The target is an HTH cro/C1-type domain-containing protein from Nocardiaceae.

Target sequence: MANLELDRDGLERLRRFAHITTDGQLAERIGVDPATVSRILSGKCAPGTKFIAGLLSEFGTDRFDDVFVVTDDRVIVPGNGG

Starting binder sequence: QDEEDGQTLAEQLQALLEVARADIRRVERRIRRDRRLGPAEQEALRRRLRRLRRNERRWSRRFRRVARAAQ

Predicted starting complex, target first:
């Protein structure tokens, strides 16, 4: 089972660094619909192409490993991804 | 609402690669053309360009593996 998932600790650090205090601010900064951001942050769906592109365009693709994790390299046990 | 639930890792990696390649081009162009950059800032951008290229290569390898498995 391979998925790209959000690294919550990494995103939290990025938000603190960038002074992003609300999900709405994040949505504005990366150009993604706030409802989509909310679903991704709550774990209801995986980050889509627009979220990935928006986040990395705003903060640099160098941040990929800071905010995303690819499960293909590591087996992630279902039921506690957070 | 512009994205679909359940996108595959291959599709996500393809989008990452497109952004990474565009990002590399943009940085390369700034280094060459933006005369407002000082020497220190140009060097910082060159270091960033090296990281961007290394990451793009790594993600390209991952994409190939995942795309084979998902097909």
């Amino acid at each position: 089972m391979a998925n790209l998932e959000l690294d919550r600790d990494g995103l939290e650090r990025l938000r603190r660094f960038a002074h992003i205090t609300t999900d709405g601010q994040l949505a504005e900064r990366i150009g993604v619909d706030p409802a989509t951001v909310s679903r991704i942050l709550s774990g209801k769906c995986a980050p889509g192409t627009k979220f990935i592109a928006g986040l990395l365009s705003e903060f640099g693709t160098d941040r990929f490993d800071d905010v995303f994790v690819v499960t293909d390299d590591r087996v992630i046990v279902p039921g506690n991804g957070g | 609402q512009d994205e679909e639930d359940g996108q595959t890792l291959a599709e996500q990696l393809q989008a990452l690669l497109e952004v990474a390649r565009a990002d590399i081009r943009r940085v390369e162009r700034r280094i060459r053309r933006d005369r407002r950059l000082g020497p220190a800032e140009q060097e910082a951008l060159r270091r960033r360009l090296r990281r961007l290229r290394r990451n793009e290569r790594r993600w390209s390898r991952r994409f190939r593996r995942v795309a084979r498995a998902a097909q």

All structures and effects on binding described here come from computational prediction, and none has been measured in a laboratory.

## Variant 1: Q7E

The replacement Q7E, in the loop ahead of the binder's first helix, makes predicted binding stronger. In the starting design, Q7 forms a hydrogen bond to the backbone of target T49. E7 keeps that bond, adds one to the T49 side chain, and lies against both G48 and T49 of the target.

Glutamate has nearly the shape of glutamine but ends in a charged carboxylate, a strong hydrogen-bond acceptor. It probably suits this site because a threonine offers donors in both its backbone NH and its hydroxyl group. Q7E is carried forward into the parent sequence, the best design so far, from which each new variant is made and with which it is compared.

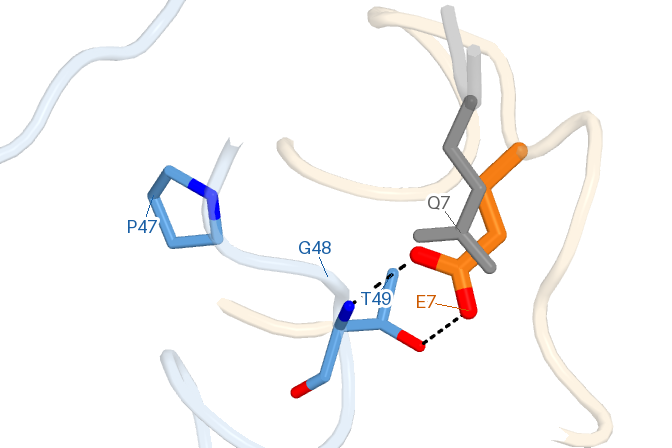
Q7E beside target P47, G48 and T49, with the old side chain in gray, the new one in orange and the target's residues in blue. Each close-up shows one of several predicted models, with close polar atoms joined by dashes; the text goes by what most predictions agree on, which may be fewer bonds.

## Variant 2: W59F

Predicted affinity falls sharply with W59F, in the binder's second helix. W59 rests against target T61 and F64, whereas the phenylalanine variant cannot be placed on the target with confidence. Both side chains are aromatic, but the fused rings of tryptophan offer a broader face and a longer reach. A single ring may be too small to cover this patch. The parent sequence keeps W59.

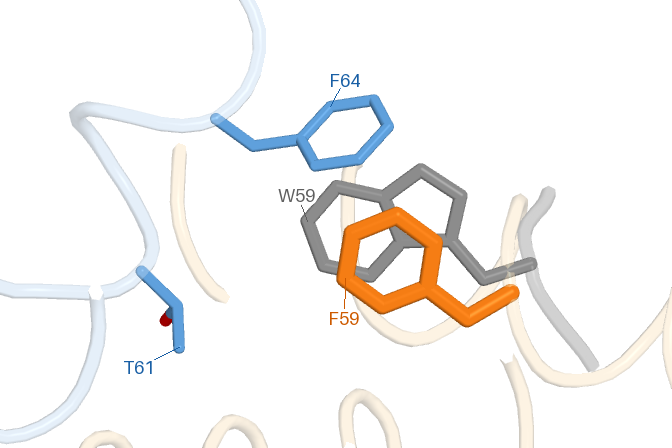
W59F shown with target T61 and F64.

## Variant 3: D23F

With D23F, in the first helix, predicted binding is essentially unchanged. D23 touches target T61 and hydrogen-bonds to both its backbone and its side chain. F23 cannot make these bonds and instead lies against the neighboring target residue G60.

Because glycine has no side chain, it leaves the backbone accessible to a flat ring. That contact may compensate for the lost polar interactions. The exchange brings no clear gain, so D23 stays.

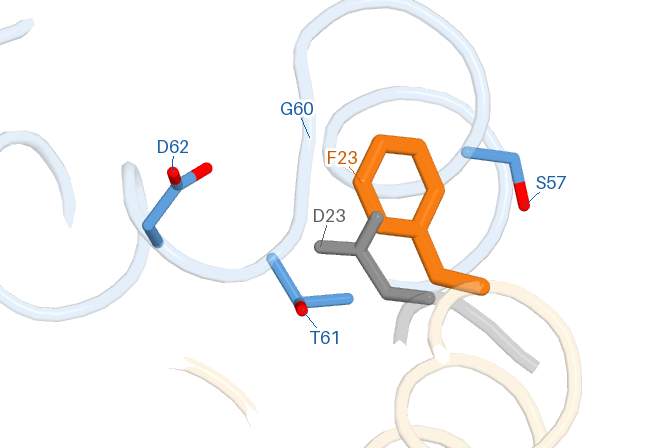
D23F near target S57, G60, T61 and D62.

## Variant 4: R58Q

R58Q has a large negative predicted effect. From the second helix, R58 forms a salt bridge with target D65, and with glutamine in its place the model finds no reliable arrangement of the two proteins. Glutamine can still donate hydrogen bonds, but it is shorter and uncharged. The result suggests that polarity alone is insufficient opposite this aspartate, and the replacement is discarded.

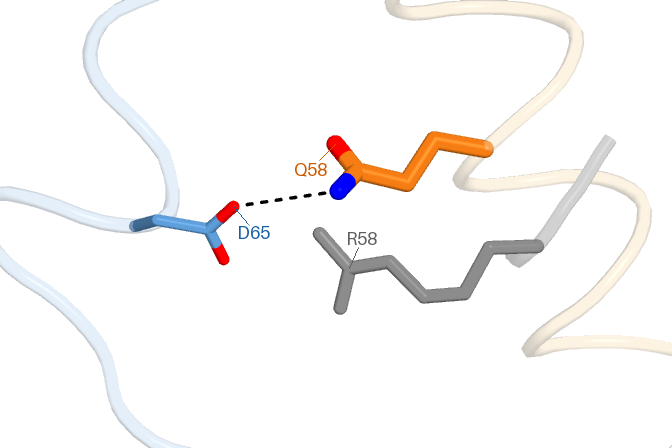
R58Q opposite target D65.

## Variant 5: L52A

Predicted binding is much weaker when the second helix carries L52A. Binder L52 only grazes target T61 and D62, yet the alanine variant has no well-defined position on the target. So slight a contact does not explain so large a loss. One possibility is that the leucine supports the binder's own helical packing, and with it the side chains that face the target. L52 is retained.

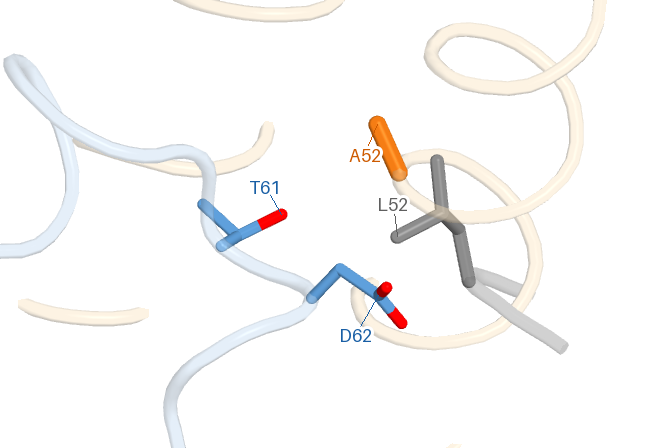
L52A alongside target T61 and D62.

## Variant 6: E7R

Returning to the binder's loop, E7R lowers predicted affinity greatly. E7 sits against target G48 and T49 and hydrogen-bonds to the backbone and side chain of the threonine. With R7, the modelled complex becomes too uncertain to assign contacts.

Arginine reverses the charge, adds length and supplies hydrogen-bond donors in place of acceptors. Taken together, glutamate, glutamine and arginine suggest that this site rewards an acceptor, especially a negatively charged one. E7 remains in the parent sequence.

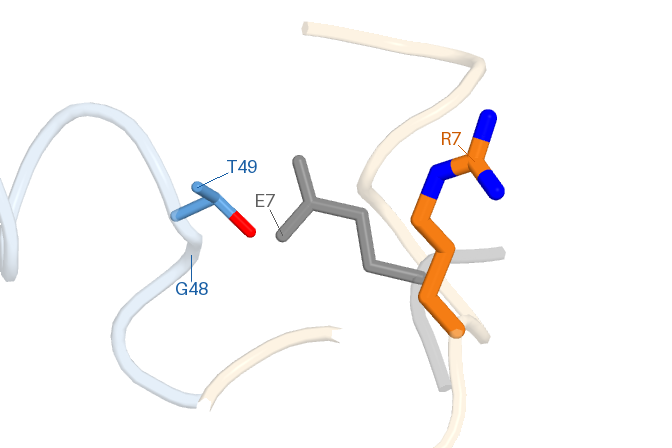
E7R next to target G48 and T49.

## Variant 7: L9V

The predicted effect of L9V is negative. L9, early in the first helix, makes nonpolar contact with A2 and L4 near the target's N-terminus, while the valine variant yields no dependable binding geometry. Valine is still hydrophobic, but it is a carbon shorter and branches close to the backbone, which also makes it less favorable in a helix. Either reduced reach or a less stable helix could account for the loss, and L9 is kept.

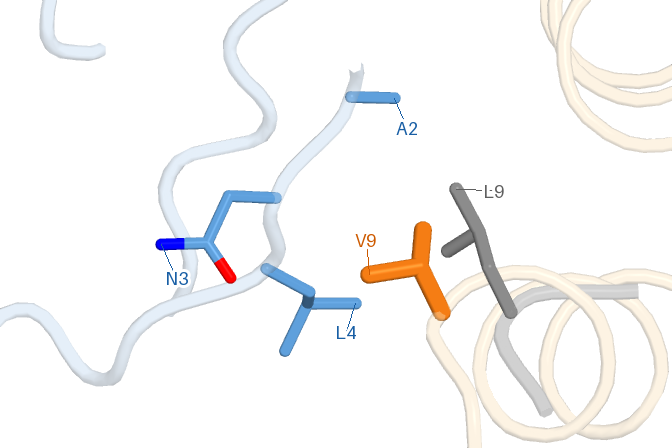
L9V with target A2, N3 and L4.

## Variant 8: Q12N

Q12N, in the first helix, leaves predicted binding far weaker. Q12 runs along target T49 and I52 and forms a hydrogen bond to the backbone of target P47. The asparagine variant does not settle into a credible complex.

Asparagine carries the same amide on a chain one methylene shorter. The likely difficulty is therefore distance: the amide may no longer reach the P47 carbonyl, and less hydrocarbon is available to meet I52. The replacement is not adopted.

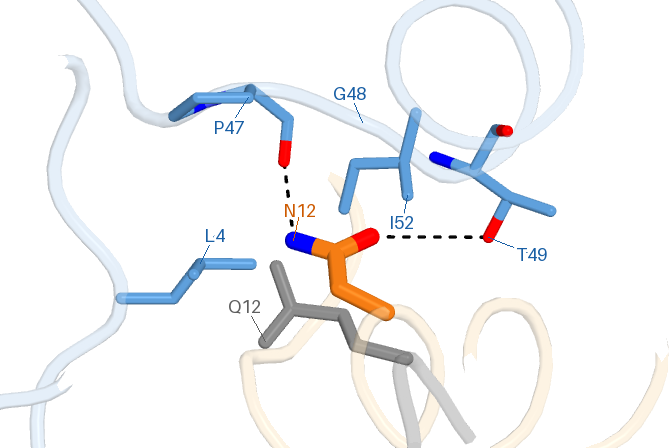
Q12N among target L4, P47, G48, T49 and I52.

## Variant 9: E4F

Predicted affinity holds about level with E4F, in the binder's N-terminal loop. In the parent sequence, E4 hydrogen-bonds to target T49 and touches target K50, whereas F4 makes no consistent contact with the target. Losing these interactions costs little, perhaps because they involve a mobile, exposed segment where water competes for polar groups. A contact that appears in a model need not contribute much. The parent sequence continues with E4.

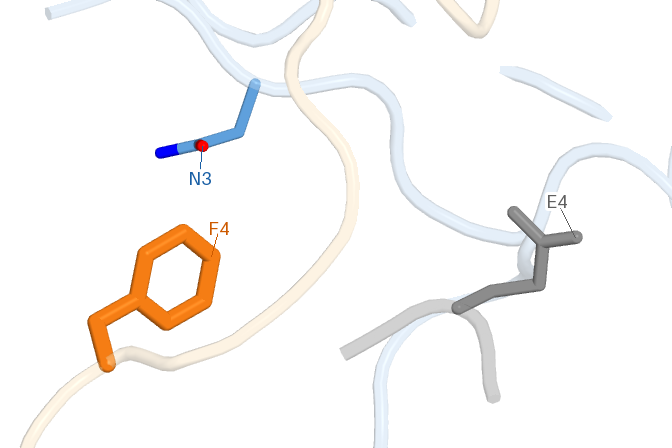
E4F near target N3, with the old binder superimposed on the new pose.

## Variant 10: D23H

For D23H, the predicted effect is strongly negative. The replacement removes the aspartate that hydrogen-bonds to the backbone and side chain of target T61, and the position of the resulting binder is unresolved.

The loss of those bonds cannot be the whole reason, since phenylalanine also gives them up and is tolerated. Histidine's smaller, more polar ring may neither reproduce the aspartate's bonding nor lie as well against target G60, although the contacts do not settle this. D23 is left in place.

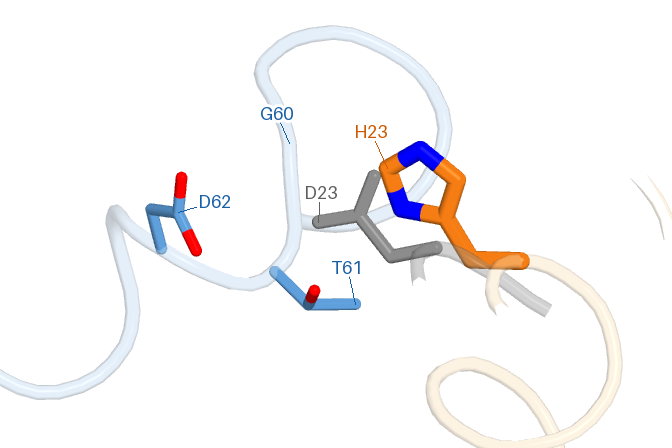
D23H beside target G60, T61 and D62.

## Variant 11: D23L

D23L, at the same position, brings a steep fall in predicted affinity. Leucine has no polar group to continue the hydrogen bonds from D23 to target T61, and no convincing docked structure emerges.

The comparison with phenylalanine shows that hydrophobicity alone does not make an adequate substitute. A branched aliphatic group may fit the backbone around target G60 less well than a broad, flat ring, though this remains conjecture. The parent sequence again keeps its aspartate.

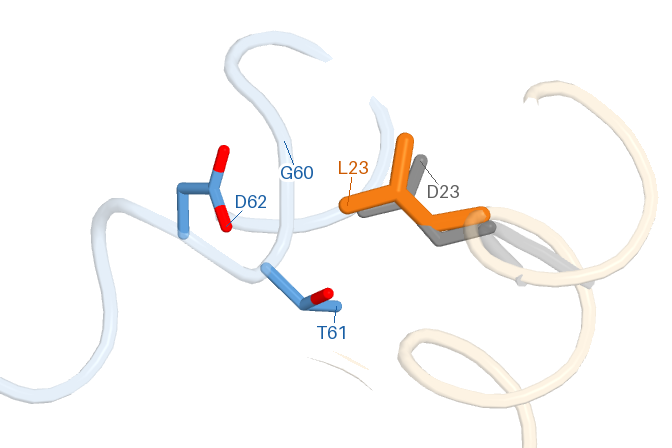
D23L with target G60, T61 and D62, the variant superimposed on the earlier design's pose.

## Variant 12: L9A

With L9A, predicted binding is much weaker. Alanine removes most of the side chain that meets target A2 and L4, and the model loses confidence in where the binder sits.

This helps to interpret L9V. Alanine is very favorable in helices, yet it fares worse than valine, so helix stability alone is a poor explanation. The predicted order of leucine, then valine, then alanine follows side-chain size and points to a need for nonpolar bulk and reach. L9 stays.

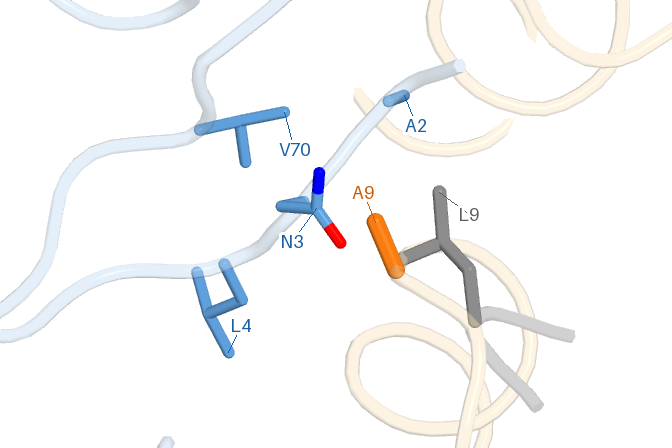
L9A shown with target A2, N3, L4 and V70.

## Variant 13: A20L

Predicted affinity drops a long way with A20L, in the first helix. A20 makes only a glancing contact with target T61, and the leucine variant has no trustworthy placement.

A light contact does not necessarily mean that there is room to fill. Binder V19, D23 and W59 also gather around T61, so a larger side chain may crowd them or hold the helix away from the target. The alanine is retained.

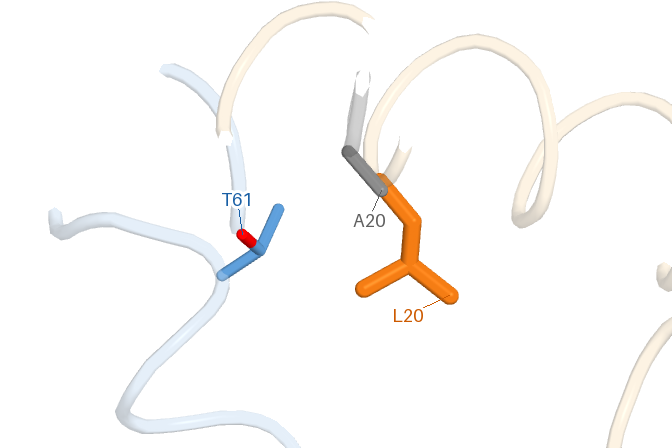
A20L next to target T61.

## Variant 14: A15R

A15R, also in the first helix, weakens predicted binding. The methyl group of A15 sits against target T49, while the arginine variant leaves the binding arrangement in doubt. A long, charged side chain is probably hard to accommodate where the helix approaches the target so closely, and it could disturb the nearby hydrogen bonds from binder E7 to the same threonine. The variant is set aside.

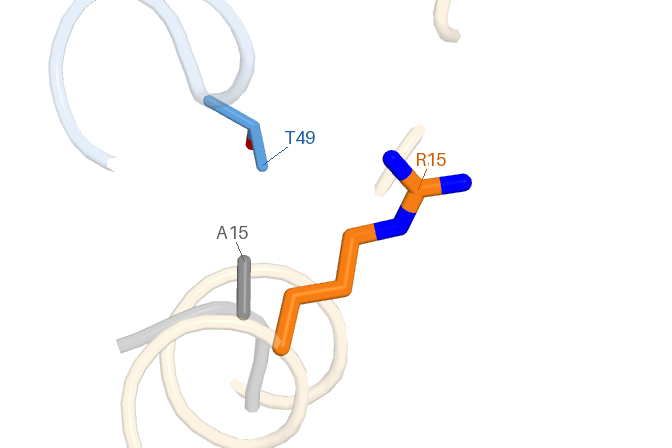
A15R facing target T49.

## Variant 15: Q12K

Predicted binding is much stronger with Q12K. In the parent sequence, Q12 contacts target T49 and I52 and hydrogen-bonds to the P47 backbone. K12 preserves the bond to P47 and the contact with I52, but touches target L4 in place of T49, and the binder's pose shifts.

Lysine combines a long hydrocarbon stem, suited to leucine and isoleucine, with a charged amino group that can donate a hydrogen bond to a backbone carbonyl. The series from asparagine through glutamine to lysine is consistent with a benefit from greater reach. The added charge and the altered pose may contribute too, so length cannot be given sole credit. Q12K joins Q7E in the new parent sequence.

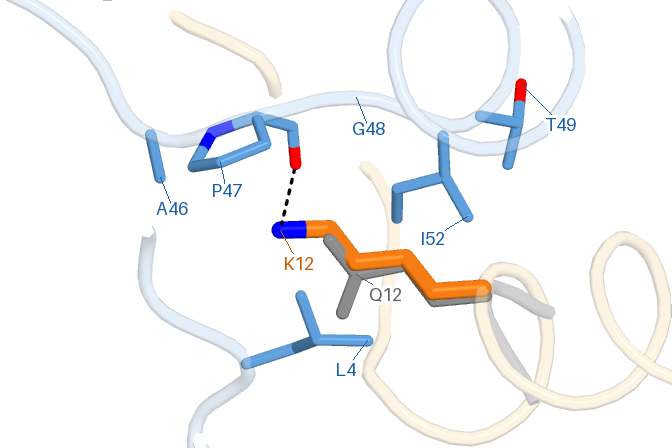
Q12K among target L4, A46, P47, G48, T49 and I52.

## Variant 16: L16S

The replacement L16S, in the first helix, has a large negative predicted effect. Both L16 and S16 touch target F64, but the small, polar serine offers the ring much less nonpolar surface.

The interface also rearranges elsewhere. Binder A20 gains contact with target T61, binder F63 meets target F64, and binder R62 forms a salt bridge with target D65. Meanwhile, binder D23 loses its close contact with T61 and its hydrogen bond to that residue's backbone, and binder R48 loses its salt bridge with target D62. The new contacts do not make up the deficit, which suggests that leucine's bulk helps to seat both helices. L16 is kept.

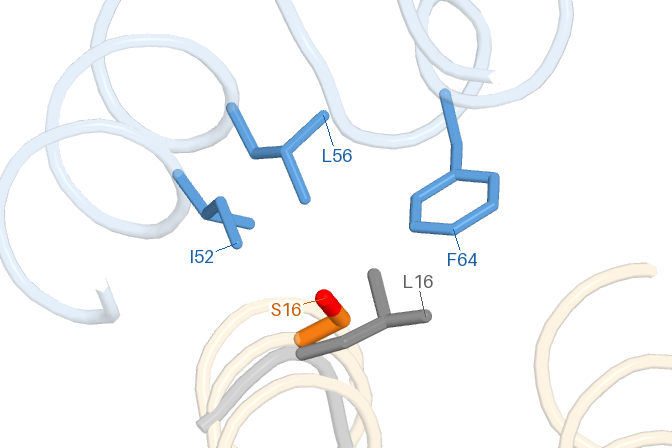
L16S near target I52, L56 and F64.

## The resulting design

The best design overall carries Q7E and Q12K. Its interface is modelled with confidence, and its predicted binding is much stronger than that of the starting binder.

Final binder sequence: QDEEDGETLAEKLQALLEVARADIRRVERRIRRDRRLGPAEQEALRRRLRRLRRNERRWSRRFRRVARAAQ

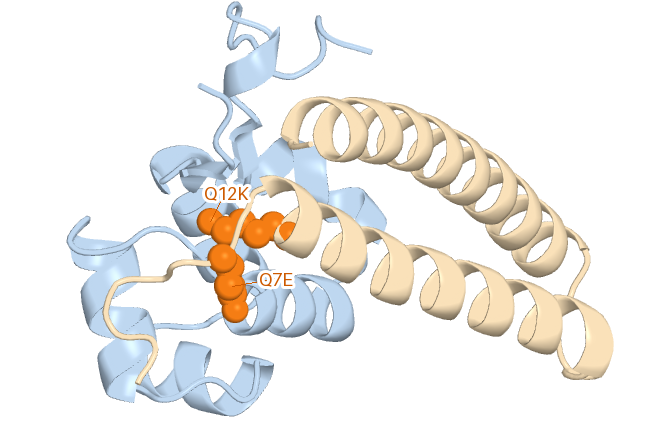
The whole final complex, with the target in pale blue, the binder in pale orange and the side chains that differ from the start as orange spheres.

## What this target wants from a binder

Around target P47 and T49, the predictions favor an acidic hydrogen-bond acceptor at binder position 7 and a long donor at position 12, where lysine reaches the P47 backbone while lying against target L4 and I52. For nonpolar contact, they favor leucine at position 9 by the target's N-terminus, and leucine at 16 and tryptophan at 59 against target F64. Leucine is also preferred to alanine at 52, despite its slight contact. Binder V19 spans target A53, L56, S57 and T61, although no variant tests its contribution.

The target's acidic residues are met by arginines. The predictions support keeping binder R58 opposite D65, while the salt bridges from binder R48 to D62 and from binder R62 to D72 are present but not tested directly. At position 23, aspartate bonds to target T61 and phenylalanine does about as well, and position 4 tolerates the loss of its contacts.

The predictions argue against shrinking the side chains at 9, 12, 16, 52 or 59, reversing the charge at 7, removing it at 58, or placing histidine or leucine at 23. They also favor leaving positions 15 and 20 small, where alanines lie close to target T49 and T61.